# Swapping side chains on a nanobody against HypA

The target is the hydrogenase maturation factor HypA from Synergistota.

Target sequence: MHEMSIVEALMEQIMKMAEEGKWEAVTRVRLKVGVMRQIVPDILEFCFEVASKGTIMEGAVLDIEEVPLSIKCDECGYEWDDKEFLGLCPKCNSIDVNVLNGMELELTNLEVEIRNAEACGR

Starting nanobody, numbered sequentially like the target: QVQLVETGGGLVQPGGSLKLSCAASGSISNIFRMGWYRQAPGKQRELVATMYSDGSTNSEDSVKGRFTISRDNAKNTVYLQMNSLKPEDTAVYYCNAWDDGGDNRIYWGQGTQVTVSS

Predicted structure:
């Protein structure tokens, strides 16, 4: 499943960061996901819920910001929202286009808990 | 910096099969998605099937069950196996690749003609 593969890669990245930072929990994970990735957010959230059980990420909120596909033609300058994923300029049929938004797959923010020994011992 | 070359098109009778190839070369490490598209005369180009870099695939409803996208072990050649071909599958078939490195570019091949006719 495409979404599970993404969750597995995401969790591997987060676990490496958690090991270095000595995090005790992750409470929120924020992703920016371009529509070109064709990820179903509800499925991604479910995969994350299942995969995070028994980890420091269990119960964490997965926040997904979807980014629409926007493209600019380098031949005629037209900008459009490419809802059919064609990658062709609808004005002049040029293939010389620049993707402005919609291909993102980024971990943008984490909310974590770090053990504070001073707070615990005071 | 990516070049795509489609091969395998031709003339085939209804019910027949063809296998298309799309060979990618150049700076291919940042390609996250490759797609097959087709364009019939007088019609808009349309998506047929996709392959993601993690190996997951999708086929459009009009060809689901008849067309299968796959790739070689080197991950630089994508195939479209077309079975049970119909006259309405007649089109120029194009491959593209979506690159999320640097310039966020789309690369297209030259296309290969598929004609389904008795």

Every structure and every effect on binding described here comes from computation, not experiment.

## R33→G and D99→Y

What would you expect R33→G with D99→Y to do to binding? Weaken it, by the prediction.

In the binder's CDR1, R33 rests against target M36, whereas glycine has no side chain and makes no lasting contact. In CDR3, Y99 only grazes target M103, as the aspartate did. The variant may therefore give up useful surface without replacing it, though neither swap is tested alone.

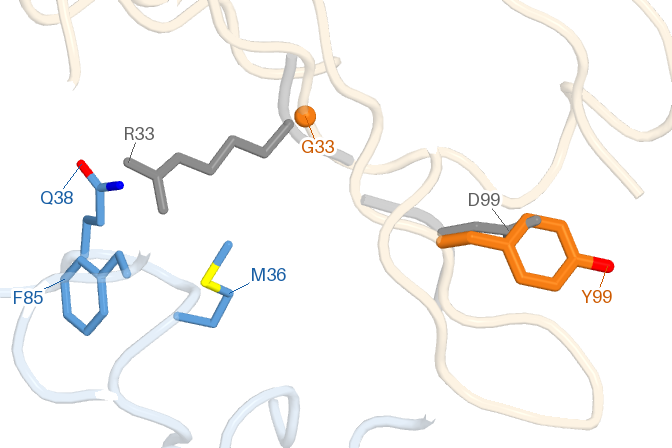
R33→G and D99→Y near target M36, Q38 and F85, with old side chains gray, new ones orange and target residues blue. Throughout, dashed lines are the polar contacts of just the one model drawn; the discussion ignores those that don't recur across predictions.

## W98→F and R105→K

Is predicted binding better or worse with W98→F and R105→K, both in CDR3? Worse.

Binder W98 spans target M36, L69, G87 and M103, but the smaller phenylalanine reaches only the methionines. Lysine preserves the salt bridges that R105 makes with target D74 and D96. The smaller ring is thus the likelier culprit, especially as binder I106 also leaves target G87.

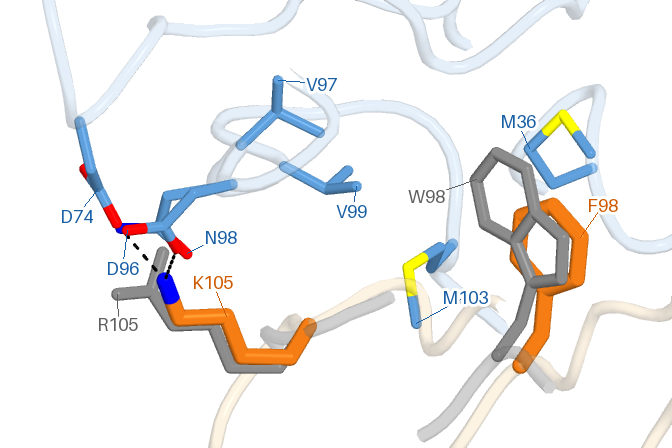
W98→F and R105→K with target M36, D74, D96, V99 and M103.

## D103→T

Is the D103→T variant predicted to bind less well than the best design so far? No, about as well.

Aspartate and threonine alike only brush target N98 from this CDR3 position, so the charge seems to matter little. The starting design stays.

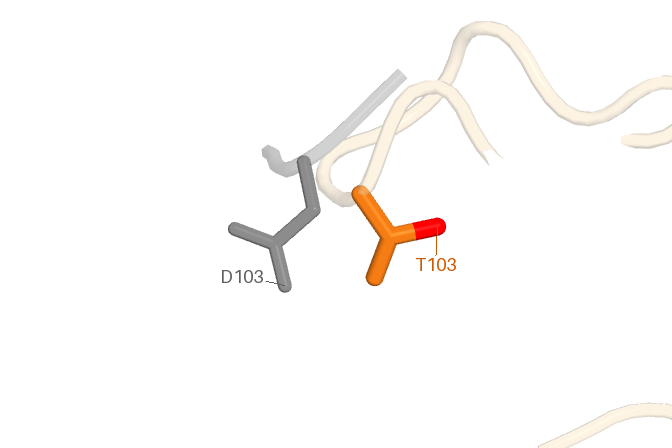
D103→T, with no target residue close enough to be drawn.

## R33→W and R105→Y

Should we expect tighter or looser binding after R33→W and R105→Y? Much looser.

Originally, binder R33 lies against target M36, and binder R105 pairs with target D74 and D96. With aromatic rings replacing these flexible, charged side chains, no reliable arrangement of the complex emerges, so there are no new contacts to explain the result.

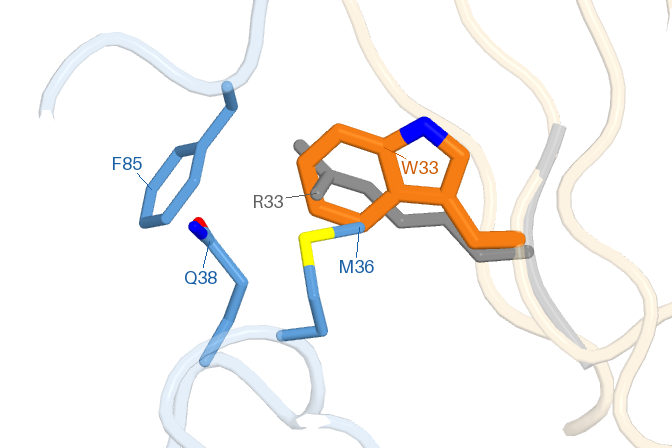
R33→W beside target M36, Q38 and F85.

## D100→E and N104→G

Now D100→E with N104→G, both in CDR3: a predicted gain, loss or wash? A loss.

Glutamate keeps the salt bridge to target R37, and glycine keeps the backbone hydrogen bond to target V99. What disappears is the contact of binder N104 with target M103, along with that of binder I106 with target G87. Poorer packing and a floppier loop could both contribute.

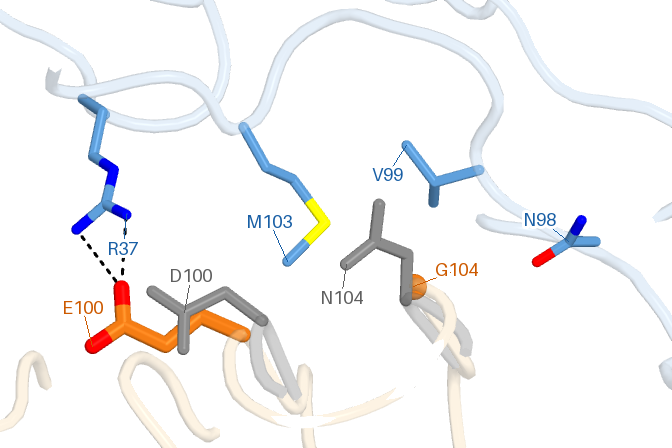
N104→G and D100→E with target R37, N98, V99 and M103.

## D103→Y

Does D103→Y disrupt the modelled association with the target? Yes, it weakens it.

The tyrosine gives up the aspartate's faint touch on target N98 and finds no stable partner. Binder N58 gains a hydrogen bond to target Q38, but binder F32 loses target M36, and binder R105 loses target D74. Since threonine is tolerated here, the bulky ring may be unsettling the interface indirectly.

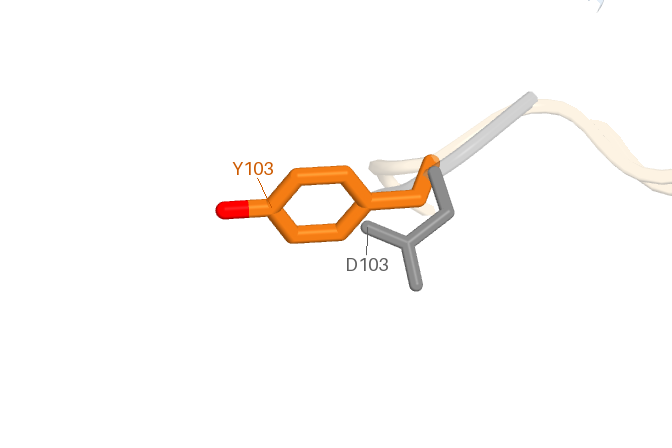
D103→Y, with no target residue near enough to appear.

## S56→A

What might S56→A, in CDR2, do to the strength of binding? It is predicted to strengthen it.

Binder S56 both touches target H2 and hydrogen-bonds to it. Alanine keeps the touch and drops the bond. A hydrogen bond must repay the cost of taking its partners out of water, and this one perhaps does not. The variant becomes the best design so far, so A56 carries forward.

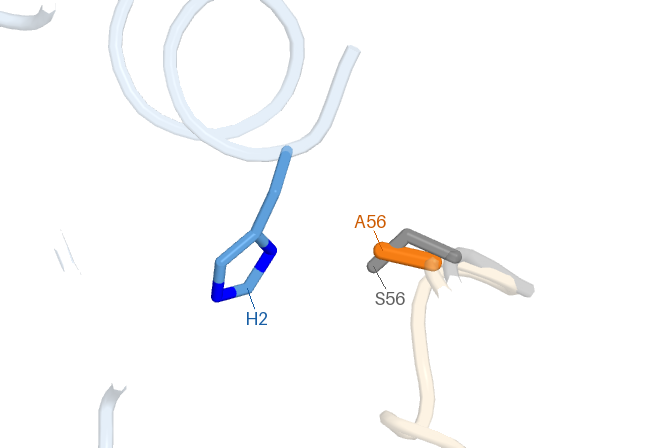
S56→A next to target H2.

## Y52→D and I106→V

Does computed binding get better or worse with Y52→D and I106→V? It gets worse.

In CDR2, binder Y52 lies against target H2, R37 and Q38, and hydrogen-bonds to Q38 and the M36 backbone. Aspartate merely skims M36 and Q38. In CDR3, valine keeps target G87 but trades V99 for V97. Binder R33 picks up contacts nearby, apparently too little to compensate, though the blame cannot be divided between the swaps.

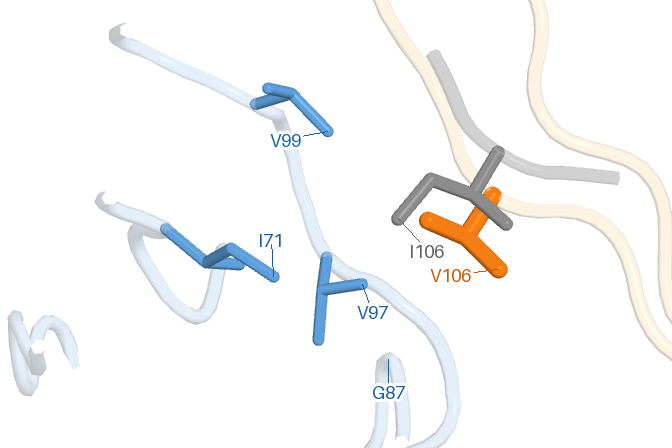
I106→V among target I71, G87, V97 and V99.

## I106→M

Is the I106→M variant expected to bind less well than the best design so far? Yes, far less well.

Isoleucine touches target G87 and V99, while methionine holds only G87. Next door, binder R105 loses its salt bridge to target D74 and its hydrogen bond to the target's V97 backbone. Both side chains are hydrophobic, so shape probably matters: the stiffer, branched isoleucine may steady CDR3 against this target strand.

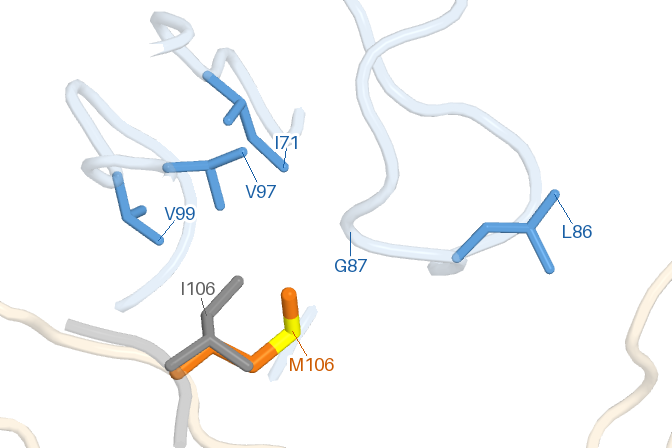
I106→M among target I71, L86, G87, V97 and V99.

## T50→V and D54→L

Is the modelled complex tighter or looser after T50→V and D54→L, both in CDR2? Far looser.

Valine loses the threonine's marginal contact with target Q38. Binder D54 hydrogen-bonds to target H2 and touches S5, whereas leucine only leans on H2. Binder Y52 and A56 lose H2 as well, suggesting that the aspartate helps seat the loop, although it is not changed alone.

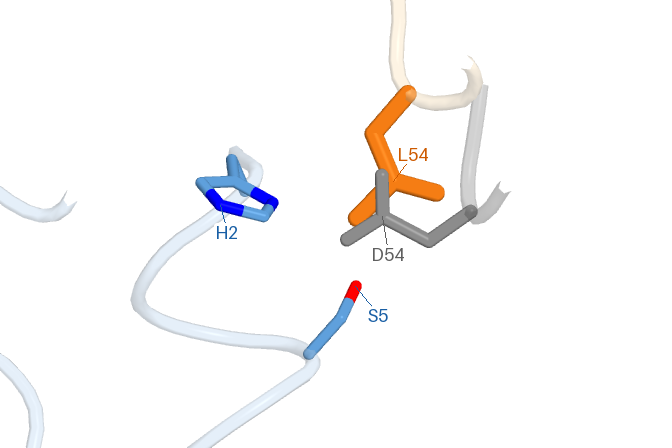
D54→L beside target H2 and S5.

## F32→Y

And F32→Y, in CDR1: does the prediction show a gain, a loss or a wash? A large loss.

Binder F32 nestles against target M36, R37 and M103. Tyrosine retains only M103, and contacts fall away in CDR2 and CDR3 too. The only addition is a hydroxyl, so this largely greasy site probably lacks either room or a partner for it.

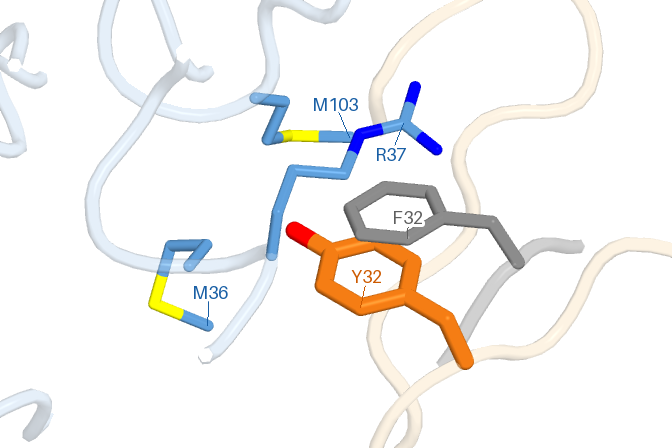
F32→Y with target M36, R37 and M103.

## D100→P and R105→H

Do D100→P and R105→H disrupt the predicted association? No, it is about the same.

Proline replaces the salt bridge to target R37 with close contact against M36 and R37. Histidine abandons target D74, D96 and V97 for M36, V99 and M103. The binder shifts its position, so new contacts may offset the old, and these salt bridges appear dispensable. Neither swap is kept.

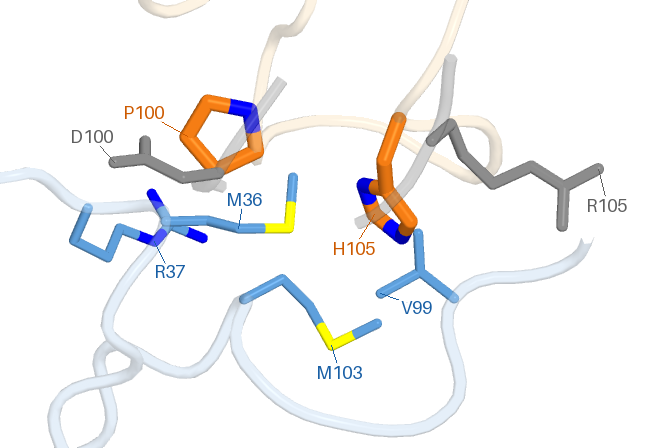
R105→H and D100→P near target M36, R37, V99 and M103, with the old binder laid onto the new pose.

## Y52→F and D100→A

What do you expect Y52→F with D100→A to do to binding? The prediction is that they strengthen it.

Phenylalanine still covers target H2, R37 and Q38, but gives up the tyrosine's hydrogen bonds to Q38 and the M36 backbone. Binder R33 now makes those bonds instead. Alanine exchanges the salt bridge to target R37 for contact with M103.

Shedding polar groups while keeping the ring may make this surface easier to bury, but neither swap can take sole credit. Both join A56 in the best design so far.

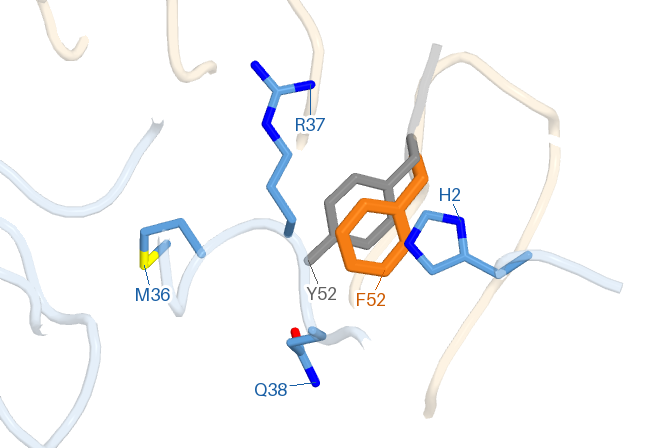
Y52→F with target H2, M36, R37 and Q38.

## F52→V

Is binding computed to be better or worse with F52→V? Much worse.

Valine still reaches target H2 and Q38 but no longer R37, and binder W98 loses target F85. A new hydrogen bond from binder T50 to target Q38 does not make up for it. Together with the aspartate variant, this suggests that position 52 needs the breadth of a ring.

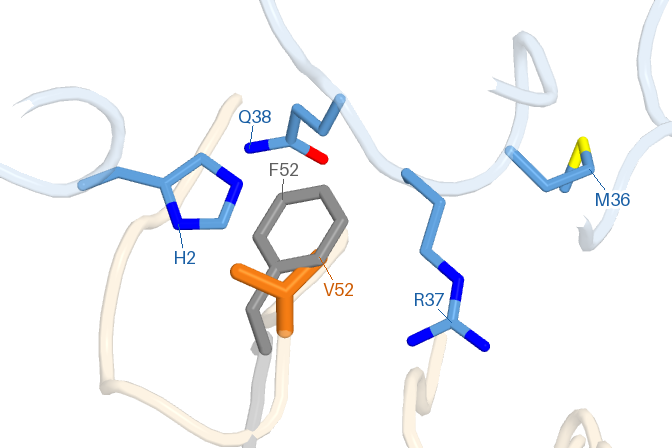
F52→V with target H2, M36, R37 and Q38.

## F32→Q and R105→Y

Is the variant with F32→Q and R105→Y modelled to bind less well than the best design so far? Yes, by a wide margin.

Glutamine keeps target M36 and R37 but loses M103. Binder R105, by now only grazing target M103, becomes a tyrosine lying against it and V99. The binder shifts, its R33 loses the hydrogen bonds, and its F52 leaves target H2. This fits a dislike of polar groups at position 32, though R105→Y also appears in an earlier poor variant.

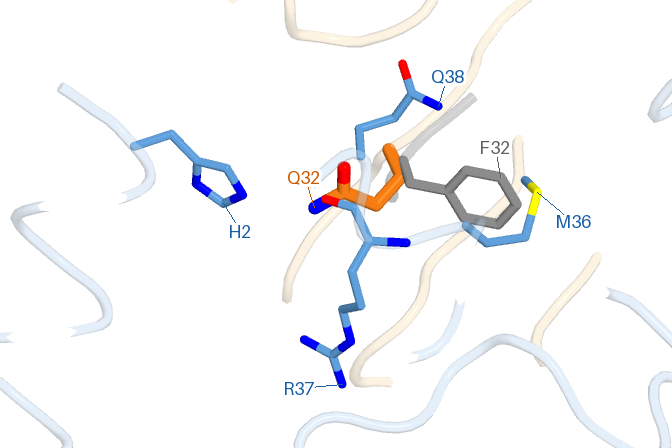
F32→Q near target H2, M36, R37 and Q38, with the old binder laid onto the new pose.

## D54→S and I106→V

Would you predict tighter or looser binding after D54→S and I106→V? Much looser.

Serine holds neither target H2 nor S5, both engaged by the aspartate. Of the isoleucine's partners, target G87, V97 and V99, valine keeps only V97. The binder moves, its R33 leaving target M36 for F85. Shortening side chains in separate parts of the interface plausibly lets it slide.

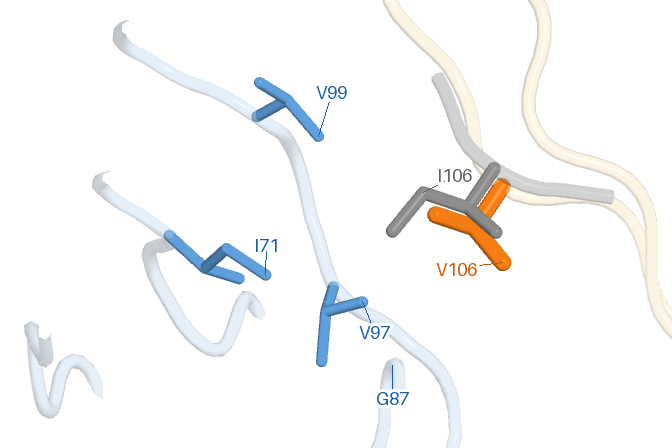
I106→V with target I71, G87, V97 and V99.

## What HypA asks of a binder

The best design overall carries Y52→F, S56→A and D100→A. It is predicted to bind far better than the start, with a confidently modelled interface.

Final sequence: QVQLVETGGGLVQPGGSLKLSCAASGSISNIFRMGWYRQAPGKQRELVATMFSDGATNSEDSVKGRFTISRDNAKNTVYLQMNSLKPEDTAVYYCNAWDAGGDNRIYWGQGTQVTVSS

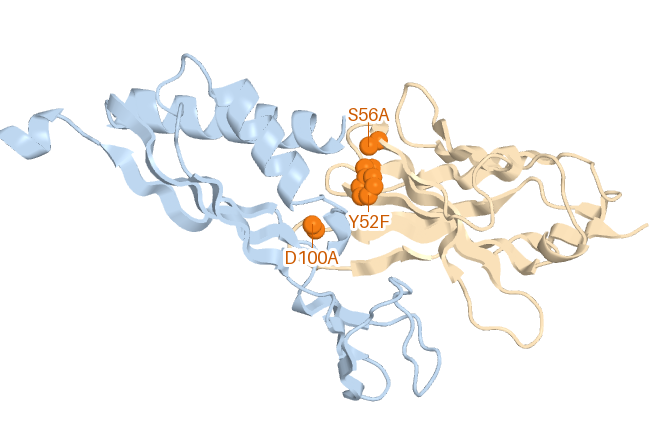
The final complex, with the target pale blue, the binder pale orange and the side chains that differ from the start as orange spheres.

The predictions favor a hydrophobic center: phenylalanine at binder position 32 against target M36, R37 and M103, tryptophan at 98 reaching from those methionines to L69, F85 and G87, and isoleucine at 106 against G87, V97 and V99. In CDR2 they favor phenylalanine at 52 over target H2, R37 and Q38, and alanine at 56. Alanine also suits CDR3 position 100, at least alongside F52.

The polar residues worth keeping appear to be binder D54 at target H2, binder R33 at target M36 and Q38, and binder N104 along target V99, although each is changed only in paired swaps. Framework residues Y37, Q44, R45 and W108 meet target F85, L86, L88 and I95, but their preferences are untested.

The predictions argue against polar groups at binder position 32, smaller side chains at 52 or 98, methionine or valine at 106, and tyrosine at 103 or 105. Overall, they favor well-fitted nonpolar surface over keeping every hydrogen bond and salt bridge.